The binder, an antibody Fv, covers a mixed surface on a HicB-like antitoxin domain: an acidic helix, a neighbouring strand and a loop bearing a tryptophan. Every structure and effect on binding described here is a structure prediction model's presumably reasonable guess, and none has been measured.

Target sequence: MKFAPKGKGSGVKSHIFKVVIEEDRFEDGRKAYHASCPALWGCHTWGHTAEEALANIQEAVELYVEDLRAAGEPIPVDPDRGAVEWPSPSVAINV

Starting design: VH: QVQLQQPGTDLVKPGASVKLSCKASGYGFTRRYIHWVKQRPGQGLEWIGNILPKFGIINQNEKFKNKATLTVDKSSSTAYMHLSSLTSEDSAVYYCAITVAGLLYWGQGTTLTVSS VL: DIVMTQSQKFMSTSVGDRVSVTCKASQNIGNSLAWYQQKPGQSPKALIYSASNRLSGVPDRFTGSGSGTDFTLTISDVQSEDLTEYFCEQWLGPVSTFGGGTKLEIK

The two are predicted to dock like this:
């Protein structure tokens, strides 16, 4: 197996999505965290803590993108709704 | 890709209960919402509720709170809706639908007839 | 619950016409609205998501517009296969609701 040298960039693109986590309550009054991705229709999930909701929405976005790719649909790029594409690999951190 | 299979018909007597099934094929069943929708003949679509299997989260139309119970069997990728105390008003087509990129992909529906 | 109203249950149109199906939400739902087509004896099929985004494979004569509370599905150059029923769906939060449906009929 050989690796050919490539020019600047690997040909891999990054897609970055804004997510929104909002405090809410279950019907029994317990605290809940609703998470959504504004650029992705119907991409909702929940968590018992903000950290859990963030992990869950990450997984939901990954599945959503897998679905889009499997269907041959474009991955949304919509800066106004927080969906952007970088021309190279990227790493994101939440602080 | 993801597909749903529902039995085509079911015939039951008034006062009985029924458990409708919806078998999914494809990847990611536990991470997808399964929706249930009622359609009476010549009528519109009426959302019953949904379930997110991985987290066991159920959201339900208040109208169906005492009529329908939603469950899943993760190991067989099958969703179920239990309808109780059946009357002729429960005669309808019942669709299951699964989310793919947030959109609903629908099963073929089960026609439930409640008749004496 | 968020009530979705399609005030026109039936609409008459002709092949080649331009027709608009409306859907009104009882509260602001942003663009959290999808449009479905249902032919007789068939399951619904998705056309439009996020109010205005047409799925691949859906003819470009279908156009979704609106935001907030007032939404429109417009069909330009109506074809005979378009003379069927259309539903809107909102899914802003955990609970989803459908409009009552609008059936397009030949004039």
């Amino acid at each position: 197996m050989k690796f050919a040298p490539k020019g600047k960039g690997s040909g891999v693109k990054s897609h970055i999505f804004k997510v929104v986590i909002e405090e809410d309550r279950f019907e029994d009054g317990r605290k809940a965290y609703h998470a959504s991705c504004p650029a992705l229709w119907g991409c909702h999930t929940w968590g018992h803590t903000a950290e859990e909701a963030l992990a869950n929405i990450q997984e939901a976005v990954e599945l959503y993108v897998e679905d889009l790719r499997a269907a041959g649909e474009p991955i949304p790029v919509d800066p106004d709704r927080g969906a952007v594409e970088w021309p190279s690999p990227s790493v994101a951190i939440n602080v | 890709q993801v597909q749903l299979q529902q039995p085509g018909t079911d015939l039951v007597k008034p006062g009985a209960s029924v458990k409708l099934s919806c078998k999914a094929s494809g990847y990611g069943f536990t991470r997808r919402y399964i929706h249930w929708v009622k359609q009476r003949p010549g009528q519109g679509l009426e959302w019953i509720g949904n379930i997110l299997p991985k987290f066991g989260i159920i959201n339900q139309n208040e109208k169906f709170k005492n009529k329908a119970t939603l469950t899943v069997d993760k190991s067989s990728s099958t969703a179920y809706m239990h309808l109780s105390s059946l009357t002729s008003e429960d005669s309808a087509v019942y669709y299951c639908a699964i989310t793919v990129a947030g959109l609903l992909y629908w099963g073929q529906g089960t026609t439930l007839t409640v008749s004496s | 619950d968020i009530v979705m109203t399609q005030s026109q249950k039936f609409m008459s149109t002709s092949v080649g016409d331009r027709v608009s199906v409306t859907c009104k939400a009882s509260q602001n739902i942003g663009n959290s609205l999808a449009w479905y087509q249902q032919k007789p004896g068939q399951s619904p099929k998705a056309l439009i998501y996020s109010a205005s985004n047409r799925l691949s494979g859906v003819p470009d004569r279908f156009t979704g517009s609106g935001s907030g509370t007032d939404f429109t599905l417009t069909i330009s150059d109506v074809q005979s296969e378009d003379l069927t029923e259309y539903f809107c769906e909102q899914w802003l939060g955990p609970v989803s609701t459908f409009g009552g449906g609008t059936k397009l009929e030949i004039k």

HC and LC mark the binder's heavy and light chains, each numbered sequentially, and unmarked residues belong to the target. Each round is compared with the running best, initially the starting design.

Problem: HC Gly102, in CDR-H3, hydrogen-bonds to Trp41 through its backbone. What does HC G102Y do?

Solution: Predicted binding is essentially unchanged, so glycine stays. The tyrosine packs against Trp41, Leu68 and Glu73 and adds hydrogen bonds to Tyr64 and Glu73. Neighbours lose contacts, including HC Ala101's bond to Tyr64, which may cancel the gain.

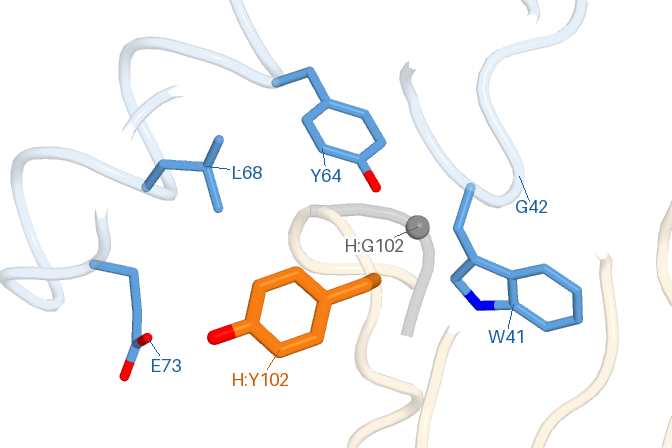
HC G102Y near Trp41, Tyr64, Leu68 and Glu73, with the old side chain gray, the new one orange and target residues blue. Throughout, dashed lines are the polar contacts of just the one model drawn; the text follows the consensus of the predictions, so the two can differ.

Problem: LC Tyr49, a framework residue, rests against Trp41, which LC Ser50 only grazes. How do LC Y49E and LC S50P fare together?

Solution: The pair ranks far worse and is dropped. No reliable pose emerges, so the contacts offer no explanation. A charge beside the tryptophan ring or a proline constraining CDR-L2 could be responsible.

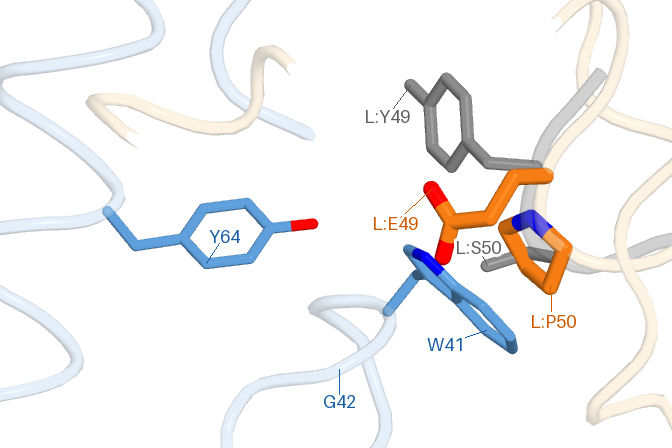
LC Y49E and LC S50P, laid onto the earlier pose, near Trp41, Gly42 and Tyr64.

Problem: HC Leu103 also packs against Trp41. What follows from HC L103D?

Solution: The predicted effect is strongly negative, and leucine stays. The binder cannot be placed with confidence. Aspartate probably pays heavily for shedding water in this nonpolar spot.

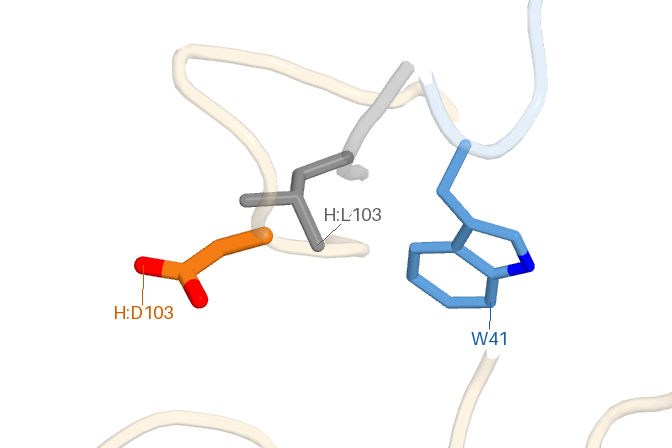
HC L103D beside Trp41.

Problem: LC Asn31 touches Arg81 and hydrogen-bonds to it. How does LC N31D compare?

Solution: It ranks about level and is not kept. Aspartate forms a salt bridge with Arg81, but this may be worth little more than the hydrogen bond it replaces, and two contacts elsewhere disappear.

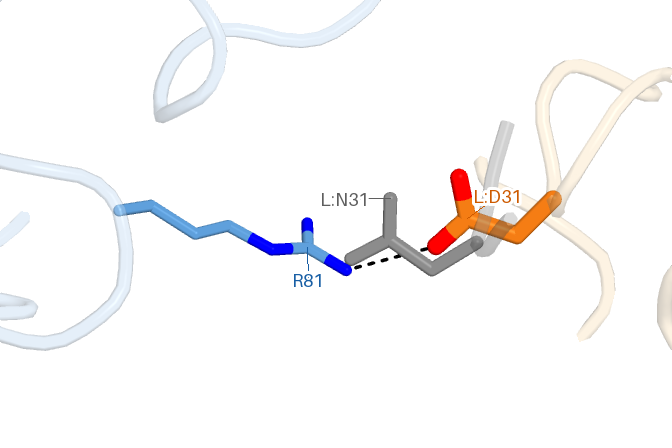
LC N31D beside Arg81.

Problem: LC Ser32 sits against Trp41. What happens with LC S32K?

Solution: Predicted binding is sharply reduced, so serine remains. There is no trustworthy pose to inspect, though a long, charged lysine plausibly fits badly where a small side chain meets the ring.

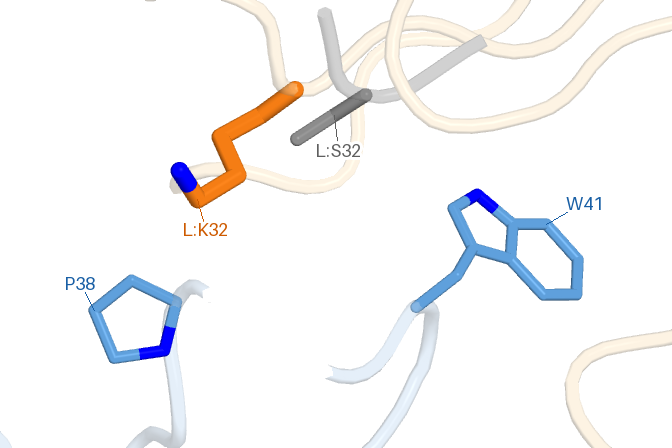
LC S32K near Pro38 and Trp41.

Problem: LC Ser56 hydrogen-bonds to Glu73 through both side chain and backbone. What is the effect of LC S56T?

Solution: The ranking hardly moves, and the running best stands. Threonine retains the hydroxyl and both bonds, and its extra methyl apparently adds nothing.

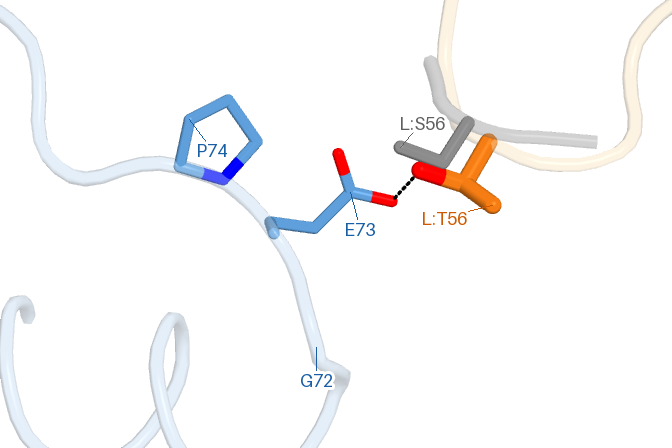
LC S56T near Gly72, Glu73 and Pro74.

Problem: HC Tyr33 only brushes the strand residues His44, Thr45 and Trp46. What does HC Y33N do?

Solution: Predicted binding is about the same, and the substitution is set aside. Asparagine just skims His44 and Trp46, suggesting that neither side chain contributes much here.

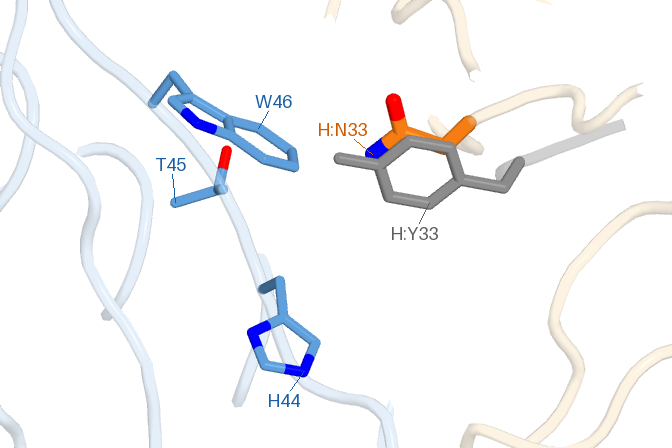
HC Y33N near His44, Thr45 and Trp46.

Problem: HC Tyr33 lies loosely by that strand, and HC Asn59 has no consistent target contact. How do HC Y33H and HC N59F fare?

Solution: This design ranks better and becomes the running best. Histidine hydrogen-bonds to Thr45 and packs against it and Trp46, while phenylalanine meets Asp24 and Trp46. HC Asn50 also gains contact with Trp46. Fuller coverage of that tryptophan likely helps, though neither substitution can be credited alone.

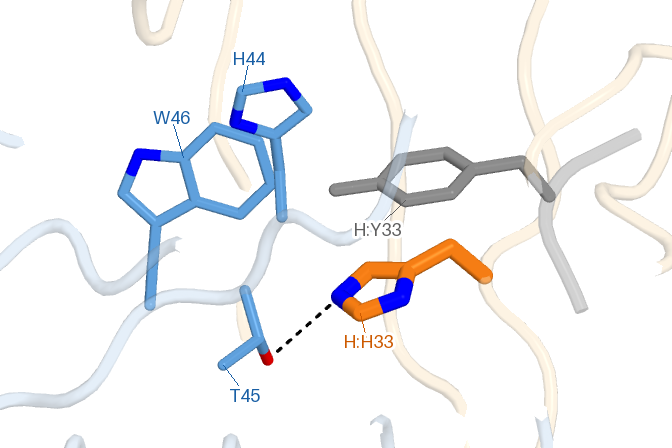
HC Y33H near His44, Thr45 and Trp46.

Problem: In the running best, LC Tyr49 no longer touches the target consistently. What follows from LC Y49V?

Solution: The predicted effect is positive, and valine is carried forward. It packs against Trp41, although HC Leu103 loses its own packing there. A compact nonpolar side chain seems to fit beside the ring better than bulky tyrosine.

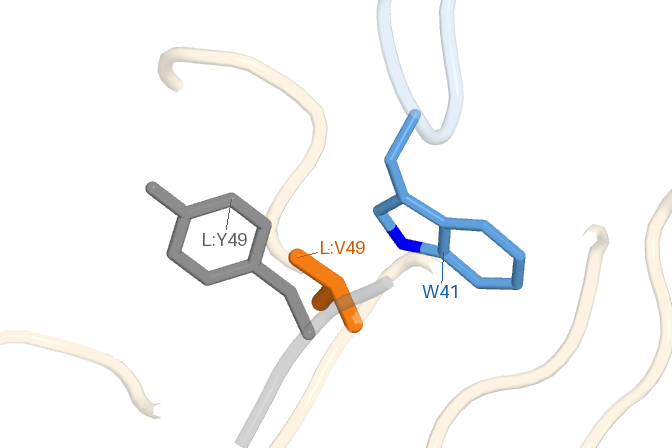
LC Y49V beside Trp41.

Problem: HC Phe59 lies against Asp24, Phe26 and Trp46. HC Ala101 packs on Tyr64 and Leu68, with backbone bonds to Tyr64 and Asp67, and LC Asn31 hydrogen-bonds to Arg81. What do HC F59N, HC A101G and LC N31S do together?

Solution: Predicted binding is reduced, and none is kept. Asparagine retains only Trp46, glycine only the Asp67 bond, and serine scarcely reaches Arg81. HC Gly102 also loses its bond to Trp41. The smaller side chains probably give up too much contact, in unknown shares.

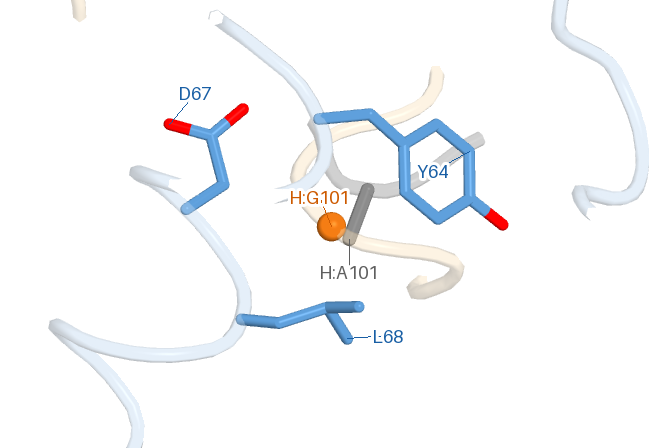
HC A101G near Tyr64, Asp67 and Leu68.

Problem: HC Phe55 grazes Asn56 and Glu59, HC Phe59 covers Asp24, Phe26 and Trp46, and LC Leu33 brushes Trp41. How does the combination of HC F55S, HC F59Y and LC L33V compare?

Solution: It ranks better, and all three enter the running best. Tyrosine preserves the ring's packing and adds a hydrogen bond to Asp24, serine makes no lasting contact, and valine stays marginal. Elsewhere, HC Ile57 gains His48, HC Asn66 gains Glu27 and LC Glu89 gains Trp41. The new hydroxyl is a plausible contributor, but its effect is not isolated.

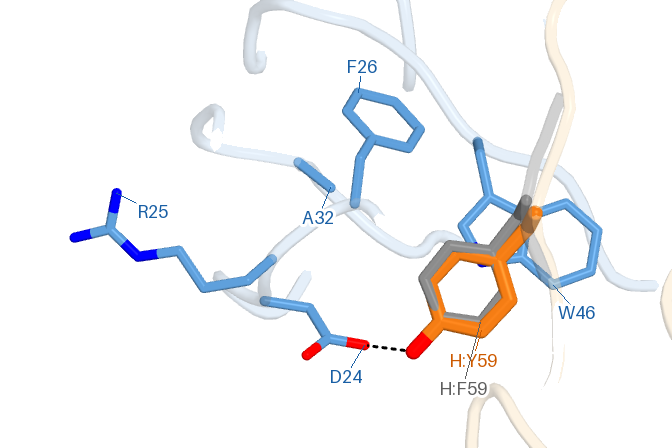
HC F59Y near Asp24, Phe26 and Trp46.

Problem: HC Arg31 lies along Leu63 and forms a salt bridge with Glu66. What happens with HC R31L?

Solution: The predicted effect is negative, so arginine stays. Leucine loses the bridge and hardly reaches Leu63. Arginine probably suits this helix because its long stem covers the nonpolar residue while its tip meets the acid.

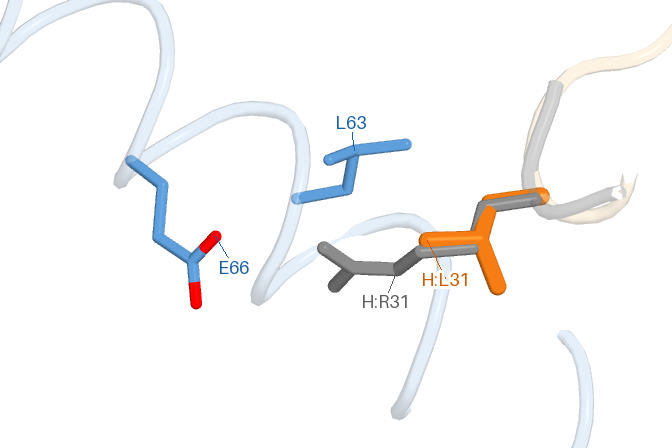
HC R31L near Leu63 and Glu66.

Problem: HC Ile57 packs against Phe26, Trp46 and His48, while HC Tyr59 covers Asp24, Phe26 and Trp46 and bonds to Asp24. What do HC I57K and HC Y59A do?

Solution: The variant ranks far worse and is discarded. Lysine keeps Trp46 and forms a salt bridge with Glu52, but alanine barely meets Trp46, and HC His33 loses its hold on the strand. A new charge pair apparently cannot replace the packing around these aromatic residues.

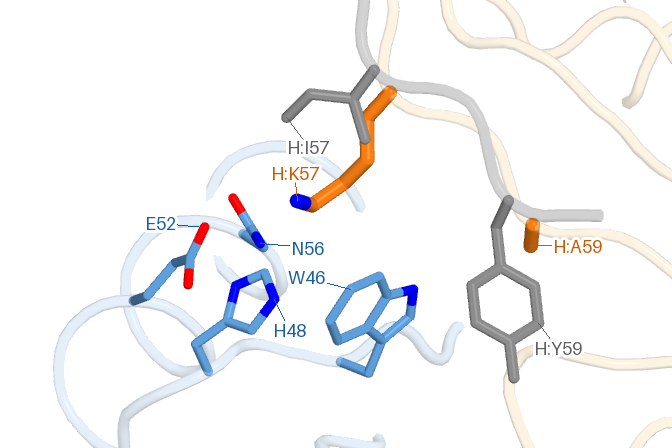
HC I57K and HC Y59A near Trp46, His48, Glu52 and Asn56, with the old binder laid onto the new pose.

Problem: HC Asn50 touches Trp46, HC Lys54 forms a salt bridge with Glu59, and HC Leu103 now only skims Trp41. How do HC N50D, HC K54Y and HC L103I fare?

Solution: Predicted binding is greatly reduced, and the running best stands. Aspartate still touches Trp46, isoleucine remains peripheral, and tyrosine finds no stable partner. HC Arg31 picks up Glu59, but two hydrogen bonds to Glu27 vanish. Losing lysine's charge and placing an acid against Trp46 could both be costly.

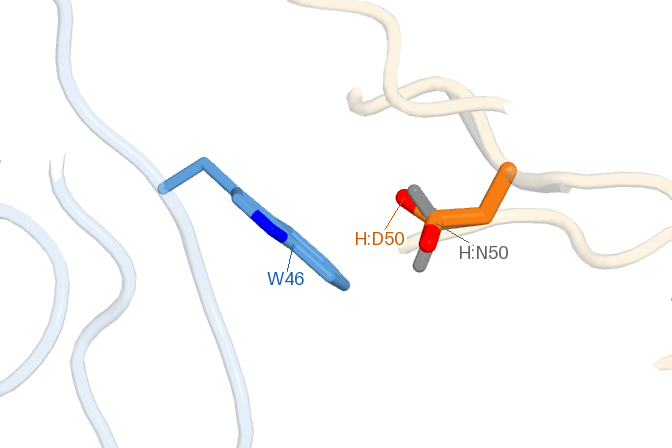
HC N50D beside Trp46.

Problem: HC Arg32 packs on Leu63 and pairs with Asp67, LC Ser56 hydrogen-bonds to Glu73, and LC Glu89 rests against Trp41. What follows from HC R32L, LC S56A and LC E89D?

Solution: The predicted effect is strongly negative, and all three are dropped. Each new residue makes only glancing contact, the pose shifts, and HC Arg31 loses its bridge to Glu66. Releasing both arginine links to the helix may explain much of this, though the LC substitutions could contribute.

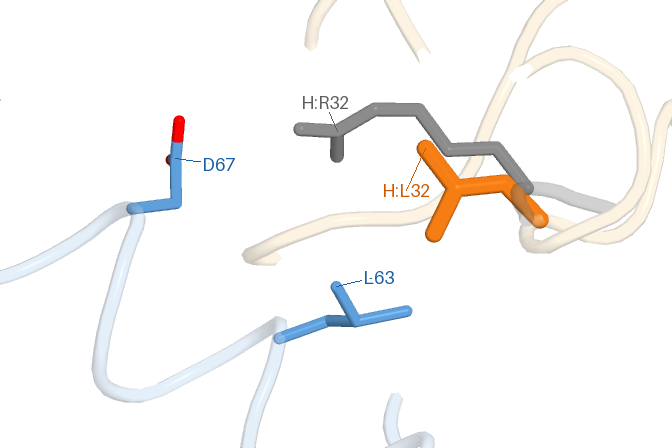
HC R32L near Leu63 and Asp67.

Problem: LC Val33 grazes Trp41, while LC Trp91 spans Trp41, Gly42 and His44 and makes a backbone bond to His44. What do LC V33S and LC W91T do?

Solution: Together they rank far worse and are not kept. Serine stays marginal. Threonine keeps the backbone bond and both touches and hydrogen-bonds to Trp41, but no longer packs on Gly42 or His44. The broad tryptophan ring is likely missed, although serine might also disturb CDR-L1.

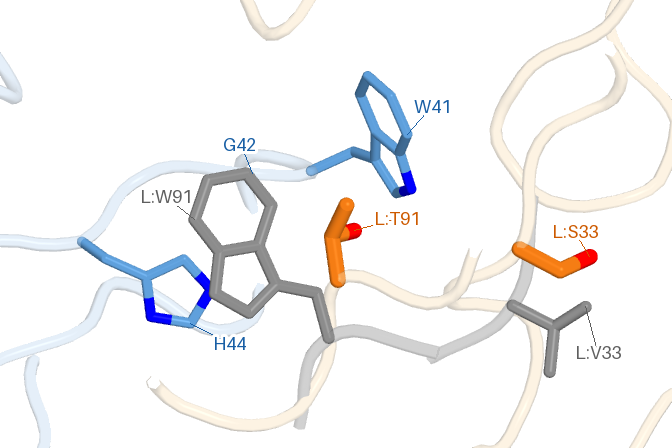
LC W91T and LC V33S near Trp41, Gly42 and His44.

Problem: HC Thr99 has only slight contact with Asp67. How does HC T99L compare?

Solution: Predicted binding is effectively unchanged, so threonine remains. Leucine packs against Gly42 and Tyr64, while HC Ala101 loses its packing and hydrogen bond with Tyr64. One contact seems simply to replace another.

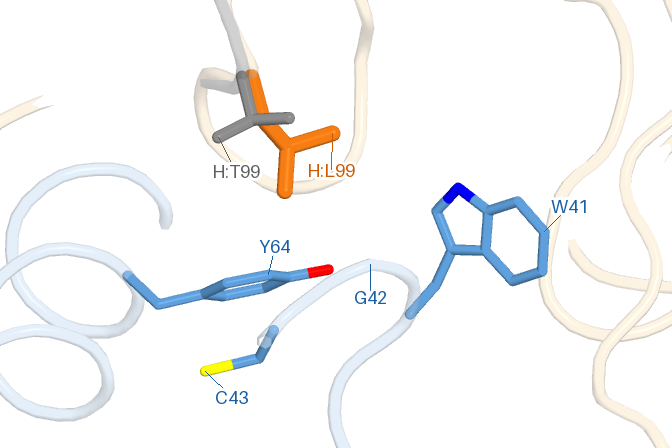
HC T99L near Trp41, Gly42 and Tyr64.

Problem: HC Arg31 engages Leu63 and Glu66, and LC Leu92 brushes His34 and His44. What happens with HC R31M and LC L92Y?

Solution: The pair ranks worse and is set aside. Methionine only skims Glu59 and Leu63, and tyrosine hardly touches His44. As with leucine at HC position 31, the missing Glu66 salt bridge is a likely cause, though tyrosine's share is unknown.

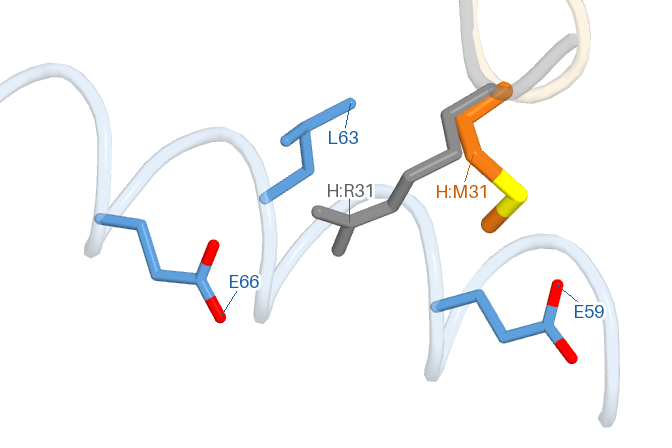
HC R31M near Glu59, Leu63 and Glu66.

The overall best design carries HC Y33H, HC F55S, HC N59Y, LC L33V and LC Y49V. It ranks far better than the start, and its interface is predicted with confidence.

Final design: VH: QVQLQQPGTDLVKPGASVKLSCKASGYGFTRRHIHWVKQRPGQGLEWIGNILPKSGIIYQNEKFKNKATLTVDKSSSTAYMHLSSLTSEDSAVYYCAITVAGLLYWGQGTTLTVSS VL: DIVMTQSQKFMSTSVGDRVSVTCKASQNIGNSVAWYQQKPGQSPKALIVSASNRLSGVPDRFTGSGSGTDFTLTISDVQSEDLTEYFCEQWLGPVSTFGGGTKLEIK

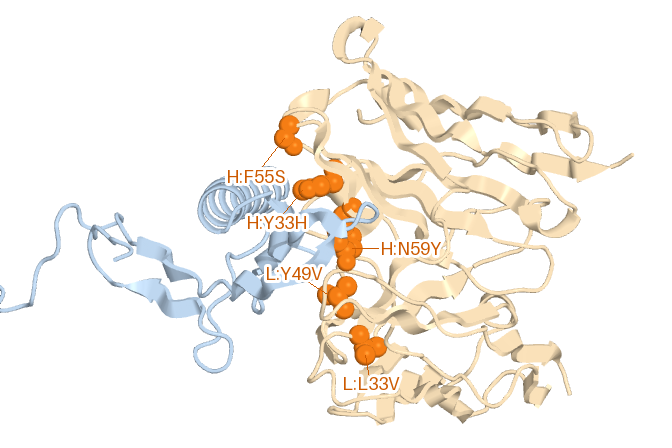
The whole final complex, with the target pale blue, the binder pale orange and side chains that differ from the start as orange spheres.

Along the acidic helix, the predictions favor long, positive side chains: HC Arg31 for Glu66, HC Arg32 for Asp67 and HC Lys54 for Glu59. The evidence is clearest for HC Arg31, the only one replaced on its own. HC Ala101 adds close packing and backbone bonds around Tyr64.

Around Trp46, they favor rings and nonpolar bulk with well-placed polar groups: HC His33 bonding to Thr45, HC Ile57 packing against Phe26 and His48, and HC Tyr59 reaching Asp24. Around Trp41, they favor compact LC Val49, small LC Ser32, nonpolar HC Leu103 and the broad ring of LC Trp91.

The changes to avoid, by these predictions, are new charges beside Trp41, removal of the positive charges facing the helix, and shrinking the aromatic residues at HC position 59 or LC position 91, though several of these appear only in combinations. Extra contacts that displace a neighbour's, as at HC positions 99 and 102, bring no predicted gain.